Interviewer: The target is a bacterial 2,3,4,5-tetrahydropyridine-2,6-dicarboxylate N-acetyltransferase, with this sequence: MLEPFANKLPRVDPSAFVHPAAVLIGDVVVGAQSSVWPNVTLRGDDGPIVIGSCSSIQDNTVIHCTEGLSHTVVGDRVTVGHSVILHGCTVHDEALIGMGAVLLDNAVVESGALVAAGTLVPPGKVVRAGTLVAGNPMRVMRECRDKDREMIAFSWRAYVERAAEYLSAK

The starting design is a 66-residue minibinder: MDKEIEEEAERKLRERGLLEKFKEKVRKTKEEGDDDPIDVVVYFMYEHGGAEFDLLLKYAEILLKR

Backbone model:
């Protein structure tokens, strides 16, 4: 469901898949081949939400921010797992956000980083490029290895393919 | 200390019906020549979720040494 707020309507690329049970409000952009799954809320009323290309926002994830303090940006080829909270943070290209993670105001996840399931990323924290973090609050566990980069690539490609299947309605 | 960690981890995994799946993940990781408990837990939780990263990490460390 796409809902306007303050004369702004969500803008969804024609090649992106937005499930009917997702709720997008106001200043929201969803880029090419990205997907938004059931029971996701993208609430762009307190600030803009930008989702890049080939990224997935999976079931029950909530994205918002704090007015006057933060915005949420998700780059390209990003996996945002089930039941994630992205509240005023930036997630760069080819990052993976494991299910149940919570990313708070002005946190930054740099390119190719892996945020393990259930991780809390506190306000203002930076997850450096190509690192694996876990825990509540987060700790750096190690640098990503080839198997992690392969999992990340497999994940966003799988969702691009599945989204195309949903769009084809065949 | 190890005994208390093991008992608590097994209790929590059993409550979720995942104890045997976790042990299987440890066994397969070890068979591949990988002794890294981080790999066990990160990939296990990627598939099954959860919130007990530190407890499971300590449990994986114990099991990998056996």
């Amino acid at each position: 469901m796409l809902e306007p707020f303050a004369n702004k309507l969500p803008r969804v690329d024609p090649s992106a898949f937005v499930h009917p049970a997702a709720v997008l409000i106001g200043d929201v952009v969803v880029g090419a081949q990205s997907s938004v799954w059931p029971n996701v809320t993208l609430r762009g009323d307190d600030g803009p939400i930008v989702i890049g290309s080939c990224s997935s926002i999976q079931d029950n994830t909530v994205i918002h921010c704090t007015e006057g303090l933060s915005h949420t940006v998700v780059g390209d080829r990003v996996t945002v797992g089930h039941s994630v909270i992205l509240h005023g943070c930036t997630v760069h290209d080819e990052a993976l956000i494991g299910m149940g993670a919570v990313l708070l105001d002005n946190a930054v996840v740099e390119s190719g980083a892996l945020v393990a399931a259930g991780t809390l990323v506190p306000p203002g924290k930076v997850v450096r490029a190509g690192t694996l973090v876990a825990g509540n609050p987060m700790r750096v566990m190690r640098e990503c290895r080839d198997k992690d980069r392969e999992m990340i690539a497999f994940s966003w490609r799988a969702y691009v393919e599945r989204a195309a299947e949903y769009l084809s309605a065949k | 200390m190890d005994k208390e960690i093991e008992e608590e981890a097994e209790r929590k995994l059993r409550e979720r019906g995942l104890l045997e799946k976790f042990k299987e993940k440890v066994r397969k990781t070890k068979e591949e020549g990988d002794d890294d408990p981080i790999d066990v837990v990160v990939y296990f939780m990627y598939e099954h979720g959860g919130a007990e990263f530190d407890l499971l990490l300590k449990y994986a460390e114990i099991l990998l040494k056996r």

How does it sit?

Designer: Mostly on its third helix, where Ile38, Val42, Met45 and Tyr46 meet a largely nonpolar patch of the target and Tyr43 adds hydrogen bonds. The binder's Asp34, Asp36 and Asp39 face the target's Arg142, Arg145 and Lys147, while Phe53 and Asp54 reach it from the fourth helix. Every residue I mention numbered above 66 is the target's. All structures and binding effects here are computed predictions, not experimental findings.

Interviewer: The first trial pairs p.Asp36Glu with p.Val42Ile. Asp36, in a loop, forms salt bridges with the target's Arg142 and Arg145, and Val42 rests against Leu132. Would these mutations strengthen the grip?

Designer: No, the predicted grip weakens, so the starting design remains the baseline, the best so far. Ile42 still meets Leu132, but Glu36 finds no lasting partner. The lost bridges are the likelier cause, though the pairing leaves that open.

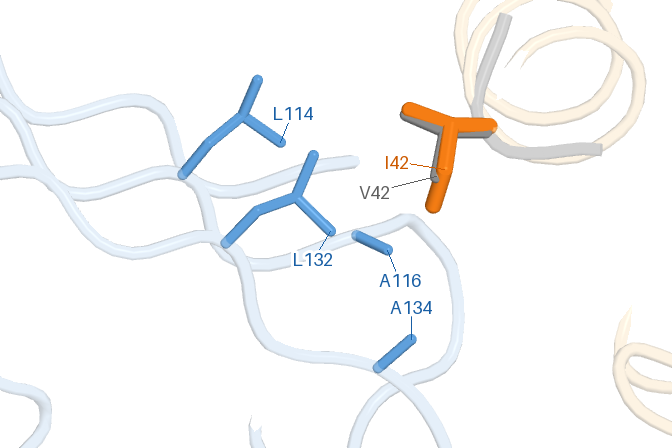
The p.Val42Ile site near Leu114, Ala116, Leu132 and Ala134, with the old side chain gray, the new one orange and target residues blue. Throughout, dashed lines are the polar contacts of just the one model drawn; the text follows the consensus of the predictions, so the two can differ.

Interviewer: Suppose we combine p.Ile38Ala and p.Val42Leu, which alter the third helix's contacts with the target's Met141 and Leu132. What happens to binding?

Designer: Predicted binding drops sharply, and the model cannot place the binder with confidence. Alanine gives up nonpolar surface and leucine branches differently from valine, so either might spoil the fit.

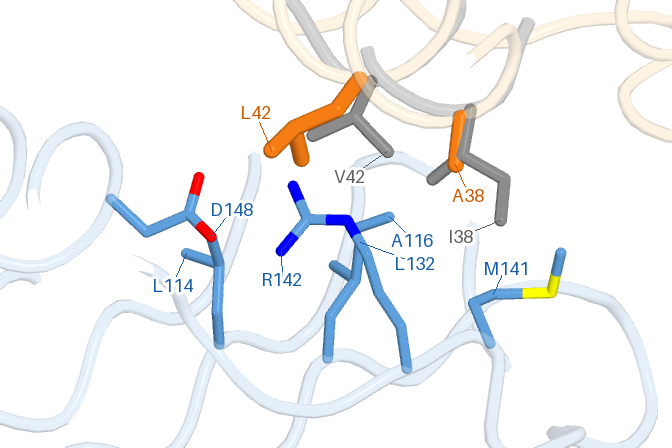
The p.Ile38Ala and p.Val42Leu sites, with target residues including Leu132 and Met141.

Interviewer: Take p.Asp34Glu with p.Tyr43Leu. Loop residue Asp34 pairs with the target's Lys147. Tyr43 lies against Lys147 and Met151, and hydrogen-bonds to Asp148 and the backbone of residues 147 and 148. Does this favour binding or disfavour it?

Designer: The prediction disfavours it. Glu34 keeps the salt bridge, whereas Leu43 only grazes Met151 and has no hydroxyl to bond with. That makes the tyrosine's loss the main suspect.

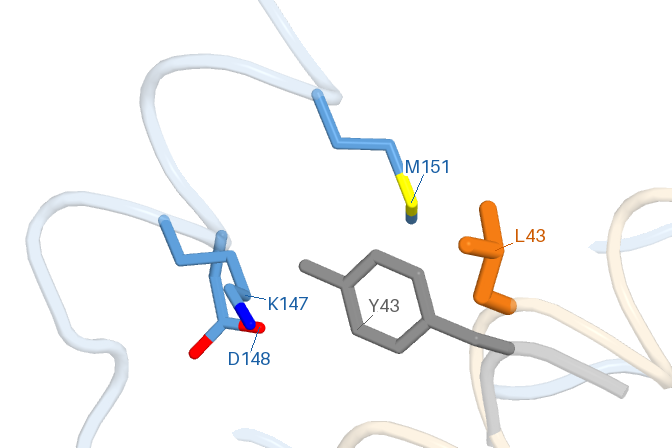
The p.Tyr43Leu site with the target's Lys147, Asp148 and Met151.

Interviewer: Lys12, in the first helix, has no regular contact with the target. Would p.Lys12Ile tighten the hold?

Designer: No, predicted binding stays roughly where it was. Isoleucine makes no lasting contact either, so the position is probably too remote to matter.

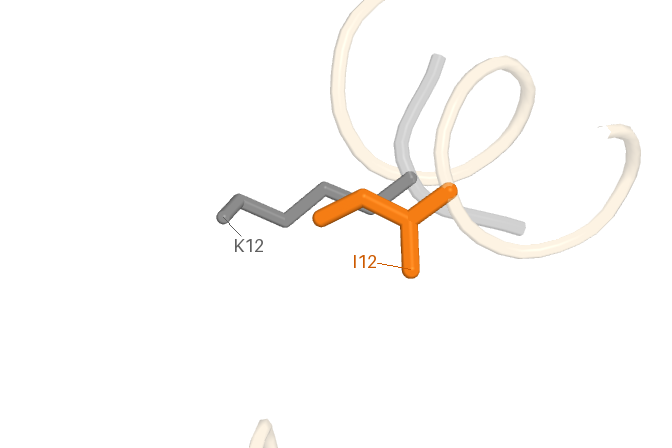
The p.Lys12Ile site, with no target residue near enough to draw.

Interviewer: What happens with p.Tyr43Phe and p.Tyr46Phe together? Both remove a hydroxyl, from the hydrogen-bonding Tyr43 and from Tyr46, which sits against the target's Leu96 and Met151.

Designer: Binding is predicted to decrease. Both rings keep their packing, and Phe46 adds Ser155, but the hydrogen bonds at position 43 vanish. I infer that its hydroxyl matters, although this trial doesn't isolate it.

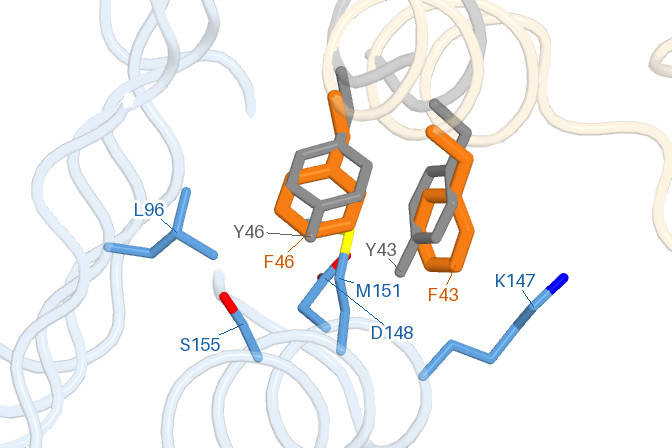
The p.Tyr43Phe and p.Tyr46Phe sites with the target's Leu96, Lys147, Asp148, Met151 and Ser155.

Interviewer: His48, late in the third helix, just brushes the target's Met99. Does p.His48Ile favour binding?

Designer: The model strongly disfavours it and finds no reliable bound arrangement. So slight a contact doesn't explain that. Perhaps isoleucine, which branches close to the backbone, disturbs the end of the helix.

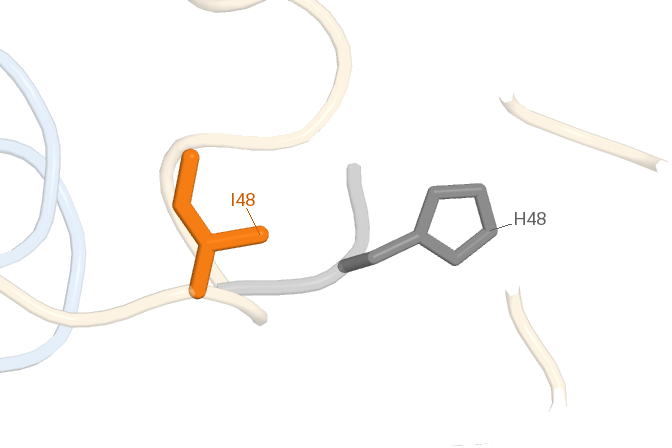
The p.His48Ile variant laid onto the earlier design's pose, with no target residue near enough to draw.

Interviewer: Would p.Tyr46His with p.Gly50Pro strengthen the grip? Tyr46 meets the target's Leu96 and Met151, while loop residue Gly50 skims Ala117 and Gly118.

Designer: Yes, it strengthens predicted binding, and both mutations enter the baseline. His46 keeps the tyrosine's partners, and Pro50 settles against Met99, Ala117 and Gly118. Elsewhere, the binder's Glu32 pairs with Lys147 and Val42 gains Ala116, while Met45 eases off Ala117. Proline plausibly adds nonpolar surface and stiffens the loop, but neither mutation can take sole credit.

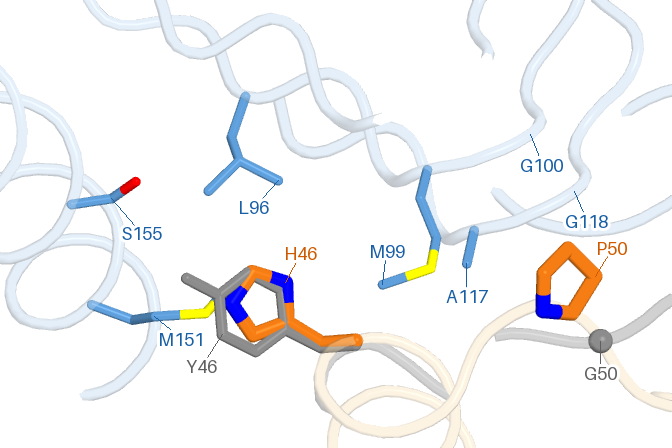
The p.Tyr46His and p.Gly50Pro sites, with target residues including Leu96, Met99, Ala117, Gly118 and Met151.

Interviewer: On that baseline, p.Asp36Glu comes alone, at the aspartate bridging the target's Arg142 and Arg145. What happens to binding?

Designer: It decreases in the prediction. Glu36 hardly reaches Arg145, even as the binder's Asp34 picks up that arginine. The charge is unchanged, so the extra methylene probably puts the carboxylate out of position.

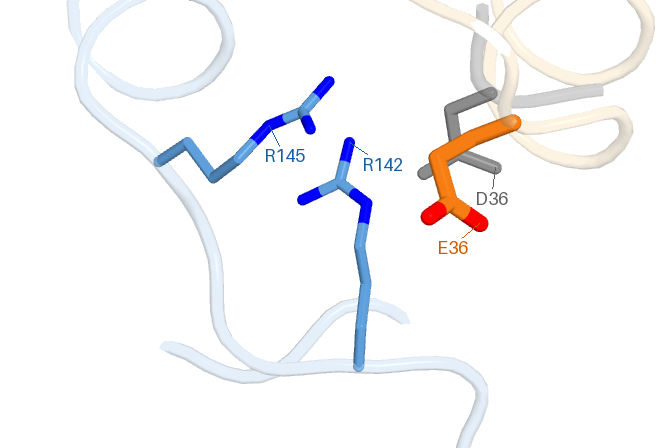
The p.Asp36Glu site with the target's Arg142 and Arg145.

Interviewer: Consider p.Met45Tyr plus p.Asp54Gly. Met45 now lightly touches the target's Met99, Ala116 and Ala117, and Asp54 forms a salt bridge with Arg139. Favourable or unfavourable?

Designer: Very unfavourable in the model, with no trustworthy placement of the binder. Tyrosine may crowd the interface, while glycine removes a charge partner and could loosen the fourth helix. I can't separate those effects.

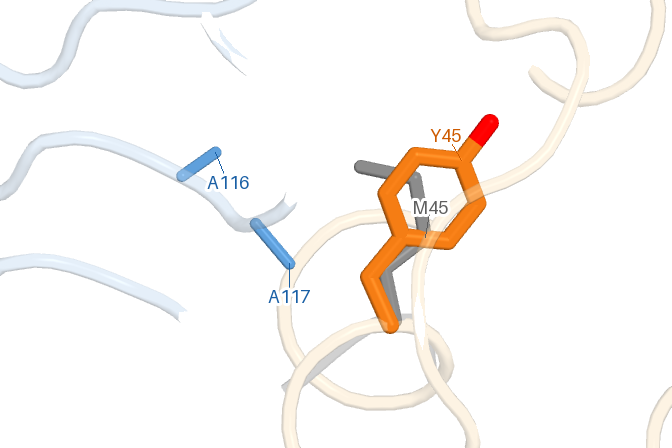
The p.Met45Tyr site with the target's Ala116 and Ala117.

Interviewer: Asp39 bridges to the target's Arg142, Arg145 and Lys147, and Leu57, in the fourth helix, grazes Met141. Would p.Asp39Trp with p.Leu57Met improve the hold?

Designer: No, predicted binding is about level, and the baseline stands. Trp39 trades the bridges for packing against Lys147 and Met151, and Met57 still only grazes Met141. The new packing, along with Asp34 reaching Arg145, may offset the loss.

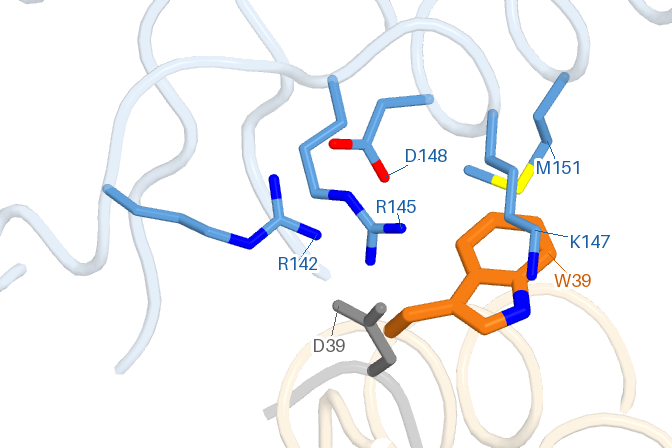
The p.Asp39Trp site with the target's Arg142, Arg145, Lys147, Asp148 and Met151.

Interviewer: What happens with p.Leu57Met by itself, at that light contact with the target's Met141?

Designer: Predicted binding stays put. Methionine touches Met141 as faintly as leucine does, so the two seem interchangeable here. That suggests the tryptophan in the previous trial is roughly neutral too.

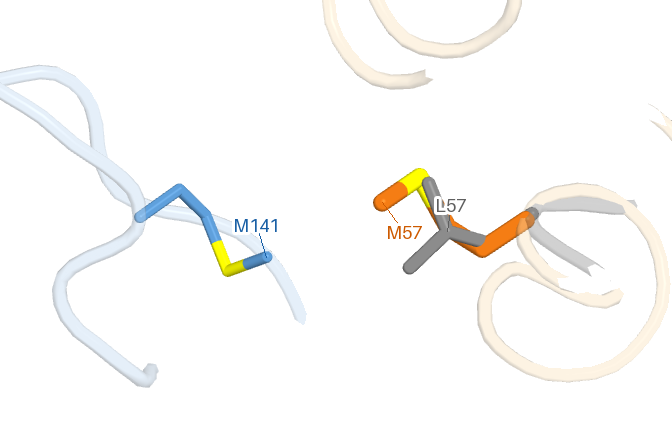
The p.Leu57Met site with the target's Met141.

Interviewer: Now p.His46Tyr restores the tyrosine beside the target's Leu96 and Met151, and p.Phe53Gln replaces a ring lying against Ala134 and Met141. Does the pair favour binding?

Designer: The prediction disfavours it. Tyr46 keeps the same partners. Gln53 retains Ala134 and hydrogen-bonds to the backbone of Gly135, but loses Met141. An amide may suit this nonpolar spot poorly, or histidine may be preferable at 46. Either way, a new hydrogen bond doesn't guarantee a gain.

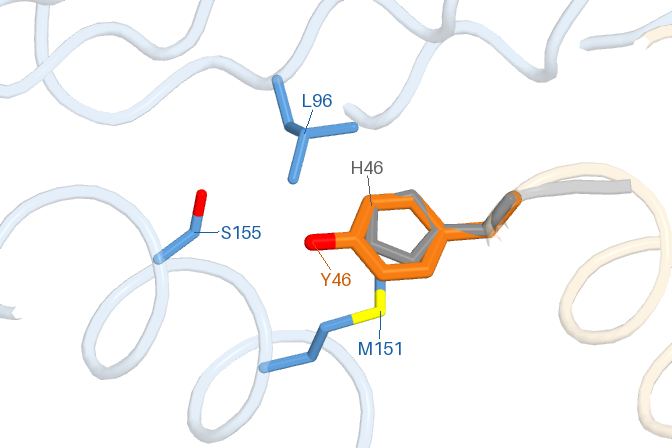
The p.His46Tyr site with the target's Leu96, Met151 and Ser155.

Interviewer: Loop residue Gly49 skims the target's Met99 and Ala117, and Leu57 brushes Met141. Would p.Gly49Ala with p.Leu57Asp strengthen the grip?

Designer: No, the modelled grip is much weaker. Ala49 only skims Met99, Asp57 has no stable contact, and Glu32 loses Lys147. Those changes hardly explain so large a drop. The turn may need glycine's flexibility, or a charge at 57 may unsettle the binder's fold.

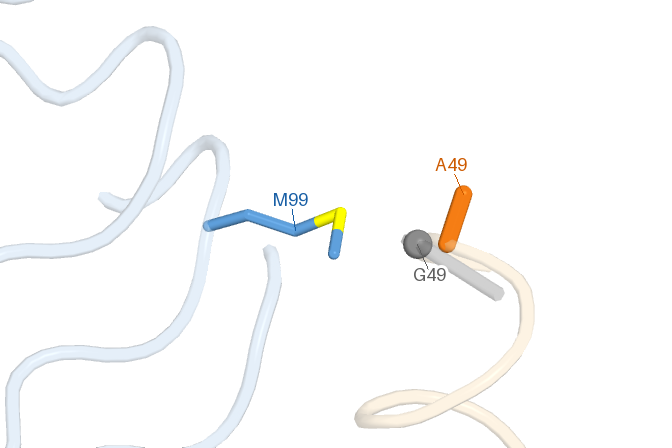
The p.Gly49Ala site with the target's Met99.

Interviewer: Suppose p.Phe53Met replaces the ring against the target's Ala134 and Met141. What happens to binding?

Designer: It holds steady in the prediction, so the baseline keeps phenylalanine. Methionine covers the same two residues, which suggests that aromaticity isn't required.

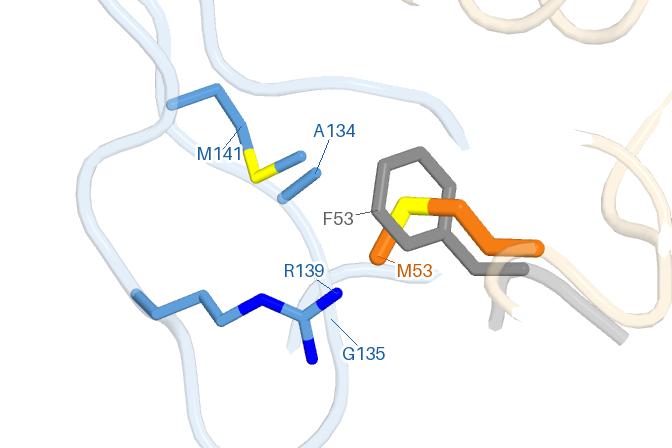
The p.Phe53Met site with the target's Ala134, Gly135, Arg139 and Met141.

Interviewer: Tyr43 both packs and hydrogen-bonds around the target's Lys147, Asp148 and Met151. Does p.Tyr43Gln favour binding or disfavour it?

Designer: The model disfavours it. Gln43 makes only glancing contact with Lys147 and Met151, and the hydrogen bonds go. Nearby, Asp39 loses two salt bridges and sits close to the like-charged Asp148. Polarity seems insufficient without tyrosine's reach and flat ring.

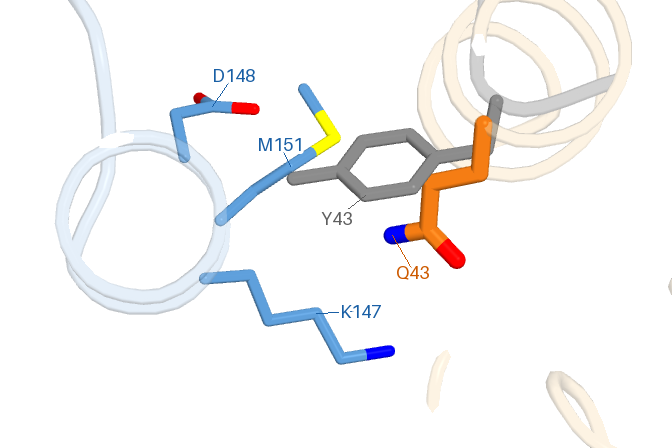
The p.Tyr43Gln site with the target's Lys147, Asp148 and Met151.

Interviewer: Would p.Asp36Leu, at the aspartate paired with the target's Arg142 and Arg145, strengthen the hold?

Designer: No, it weakens the predicted hold greatly. Leu36 just brushes Arg142, Asp39 loses Lys147, and Tyr43 loses its bonds to the target's backbone. Together with the glutamate result, this suggests the position needs both negative charge and short reach.

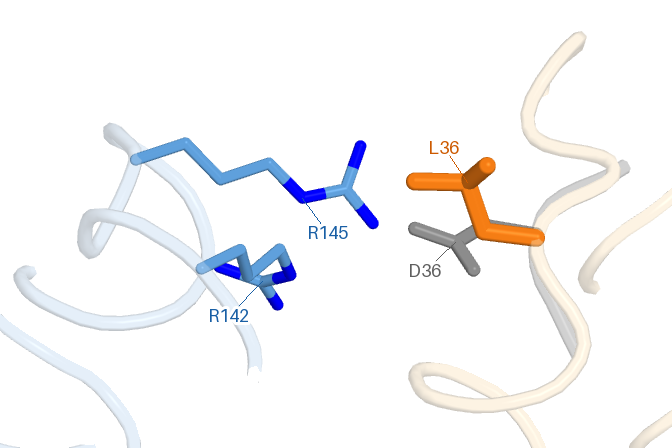
The p.Asp36Leu site with the target's Arg142 and Arg145.

Interviewer: This trial joins p.Asp39Gly, at the aspartate bridging three basic target residues, with p.Phe53Lys, beside Ala134 and Met141. What happens to binding?

Designer: Predicted binding barely moves, and the baseline stays. Gly39 only grazes Arg142. Lys53 keeps Ala134, presumably through its hydrocarbon stem, but brings positive charge near Arg139. The contacts don't readily explain this tolerance, though Asp39 again looks less essential than its bridges imply.

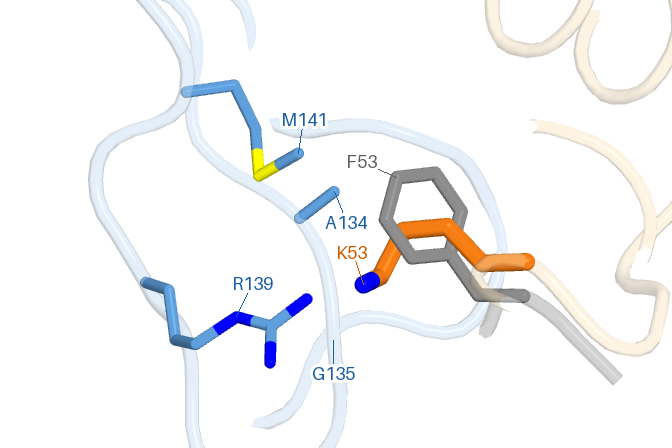
The p.Phe53Lys site with the target's Ala134, Gly135, Arg139 and Met141.

Interviewer: Does p.Tyr43Leu on its own favour binding, given the tyrosine's contacts with the target's Lys147, Asp148 and Met151?

Designer: The prediction strongly disfavours it. Leu43 scarcely meets Met151, the hydrogen bonds disappear, and Val42 loses Ala116. Leucine offers neither ring nor hydroxyl, and the variants here together suggest that the site wants both.

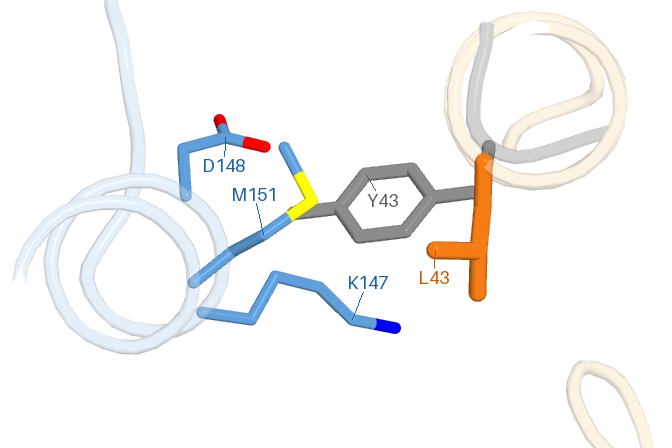
The p.Tyr43Leu site with the target's Lys147, Asp148 and Met151.

Interviewer: Would p.Phe53Leu strengthen the grip where the ring meets the target's Ala134 and Met141?

Designer: Yes, predicted binding strengthens, and the mutation joins the baseline. Leu53 keeps Ala134 but no longer packs against Met141, so the contacts don't account for the gain. A compact side chain that favours helices may simply sit more comfortably.

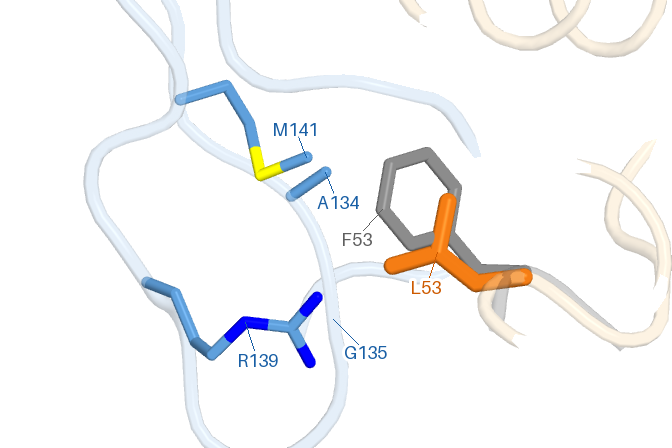
The p.Phe53Leu site with the target's Ala134, Gly135, Arg139 and Met141.

Interviewer: Which design comes out best overall?

Designer: The one carrying p.Tyr46His, p.Gly50Pro and p.Phe53Leu. Its interface is modelled with confidence, and its predicted binding is far better than the starting design's. Its sequence is: MDKEIEEEAERKLRERGLLEKFKEKVRKTKEEGDDDPIDVVVYFMHEHGPAELDLLLKYAEILLKR

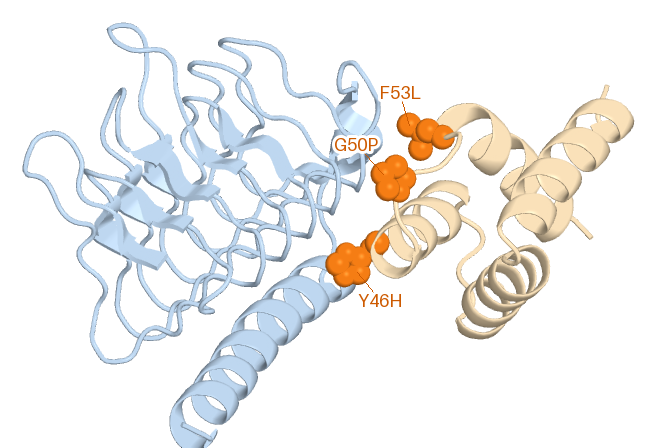
The whole final complex, with the target pale blue, the binder pale orange and side chains that differ from the start as orange spheres.

Interviewer: So what does this target want from a binder?

Designer: The predictions favour a short acid at 36, facing the target's arginines, and tyrosine at 43, packing against Lys147 and Met151 while hydrogen-bonding to Asp148. Every replacement tried at those two positions lowers predicted binding. The binder's Glu32, Asp34, Asp39 and Asp54 supply further salt bridges, though Asp39 appears replaceable.

Along the target's nonpolar patch, they favour modest side chains: Ile38 against Met141, Val42 against Ala116 and Leu132, and Leu53 against Ala134. His46, beside Leu96 and Met151, and Pro50, over Ala117 and Gly118, are supported as a pair.

They argue against lengthening or neutralising Asp36, replacing Tyr43, or putting isoleucine at 48. Alanine at 38 with leucine at 42, tyrosine at 45 with glycine at 54, and alanine at 49 with aspartate at 57 are also combinations to avoid, though the blame within each is unresolved.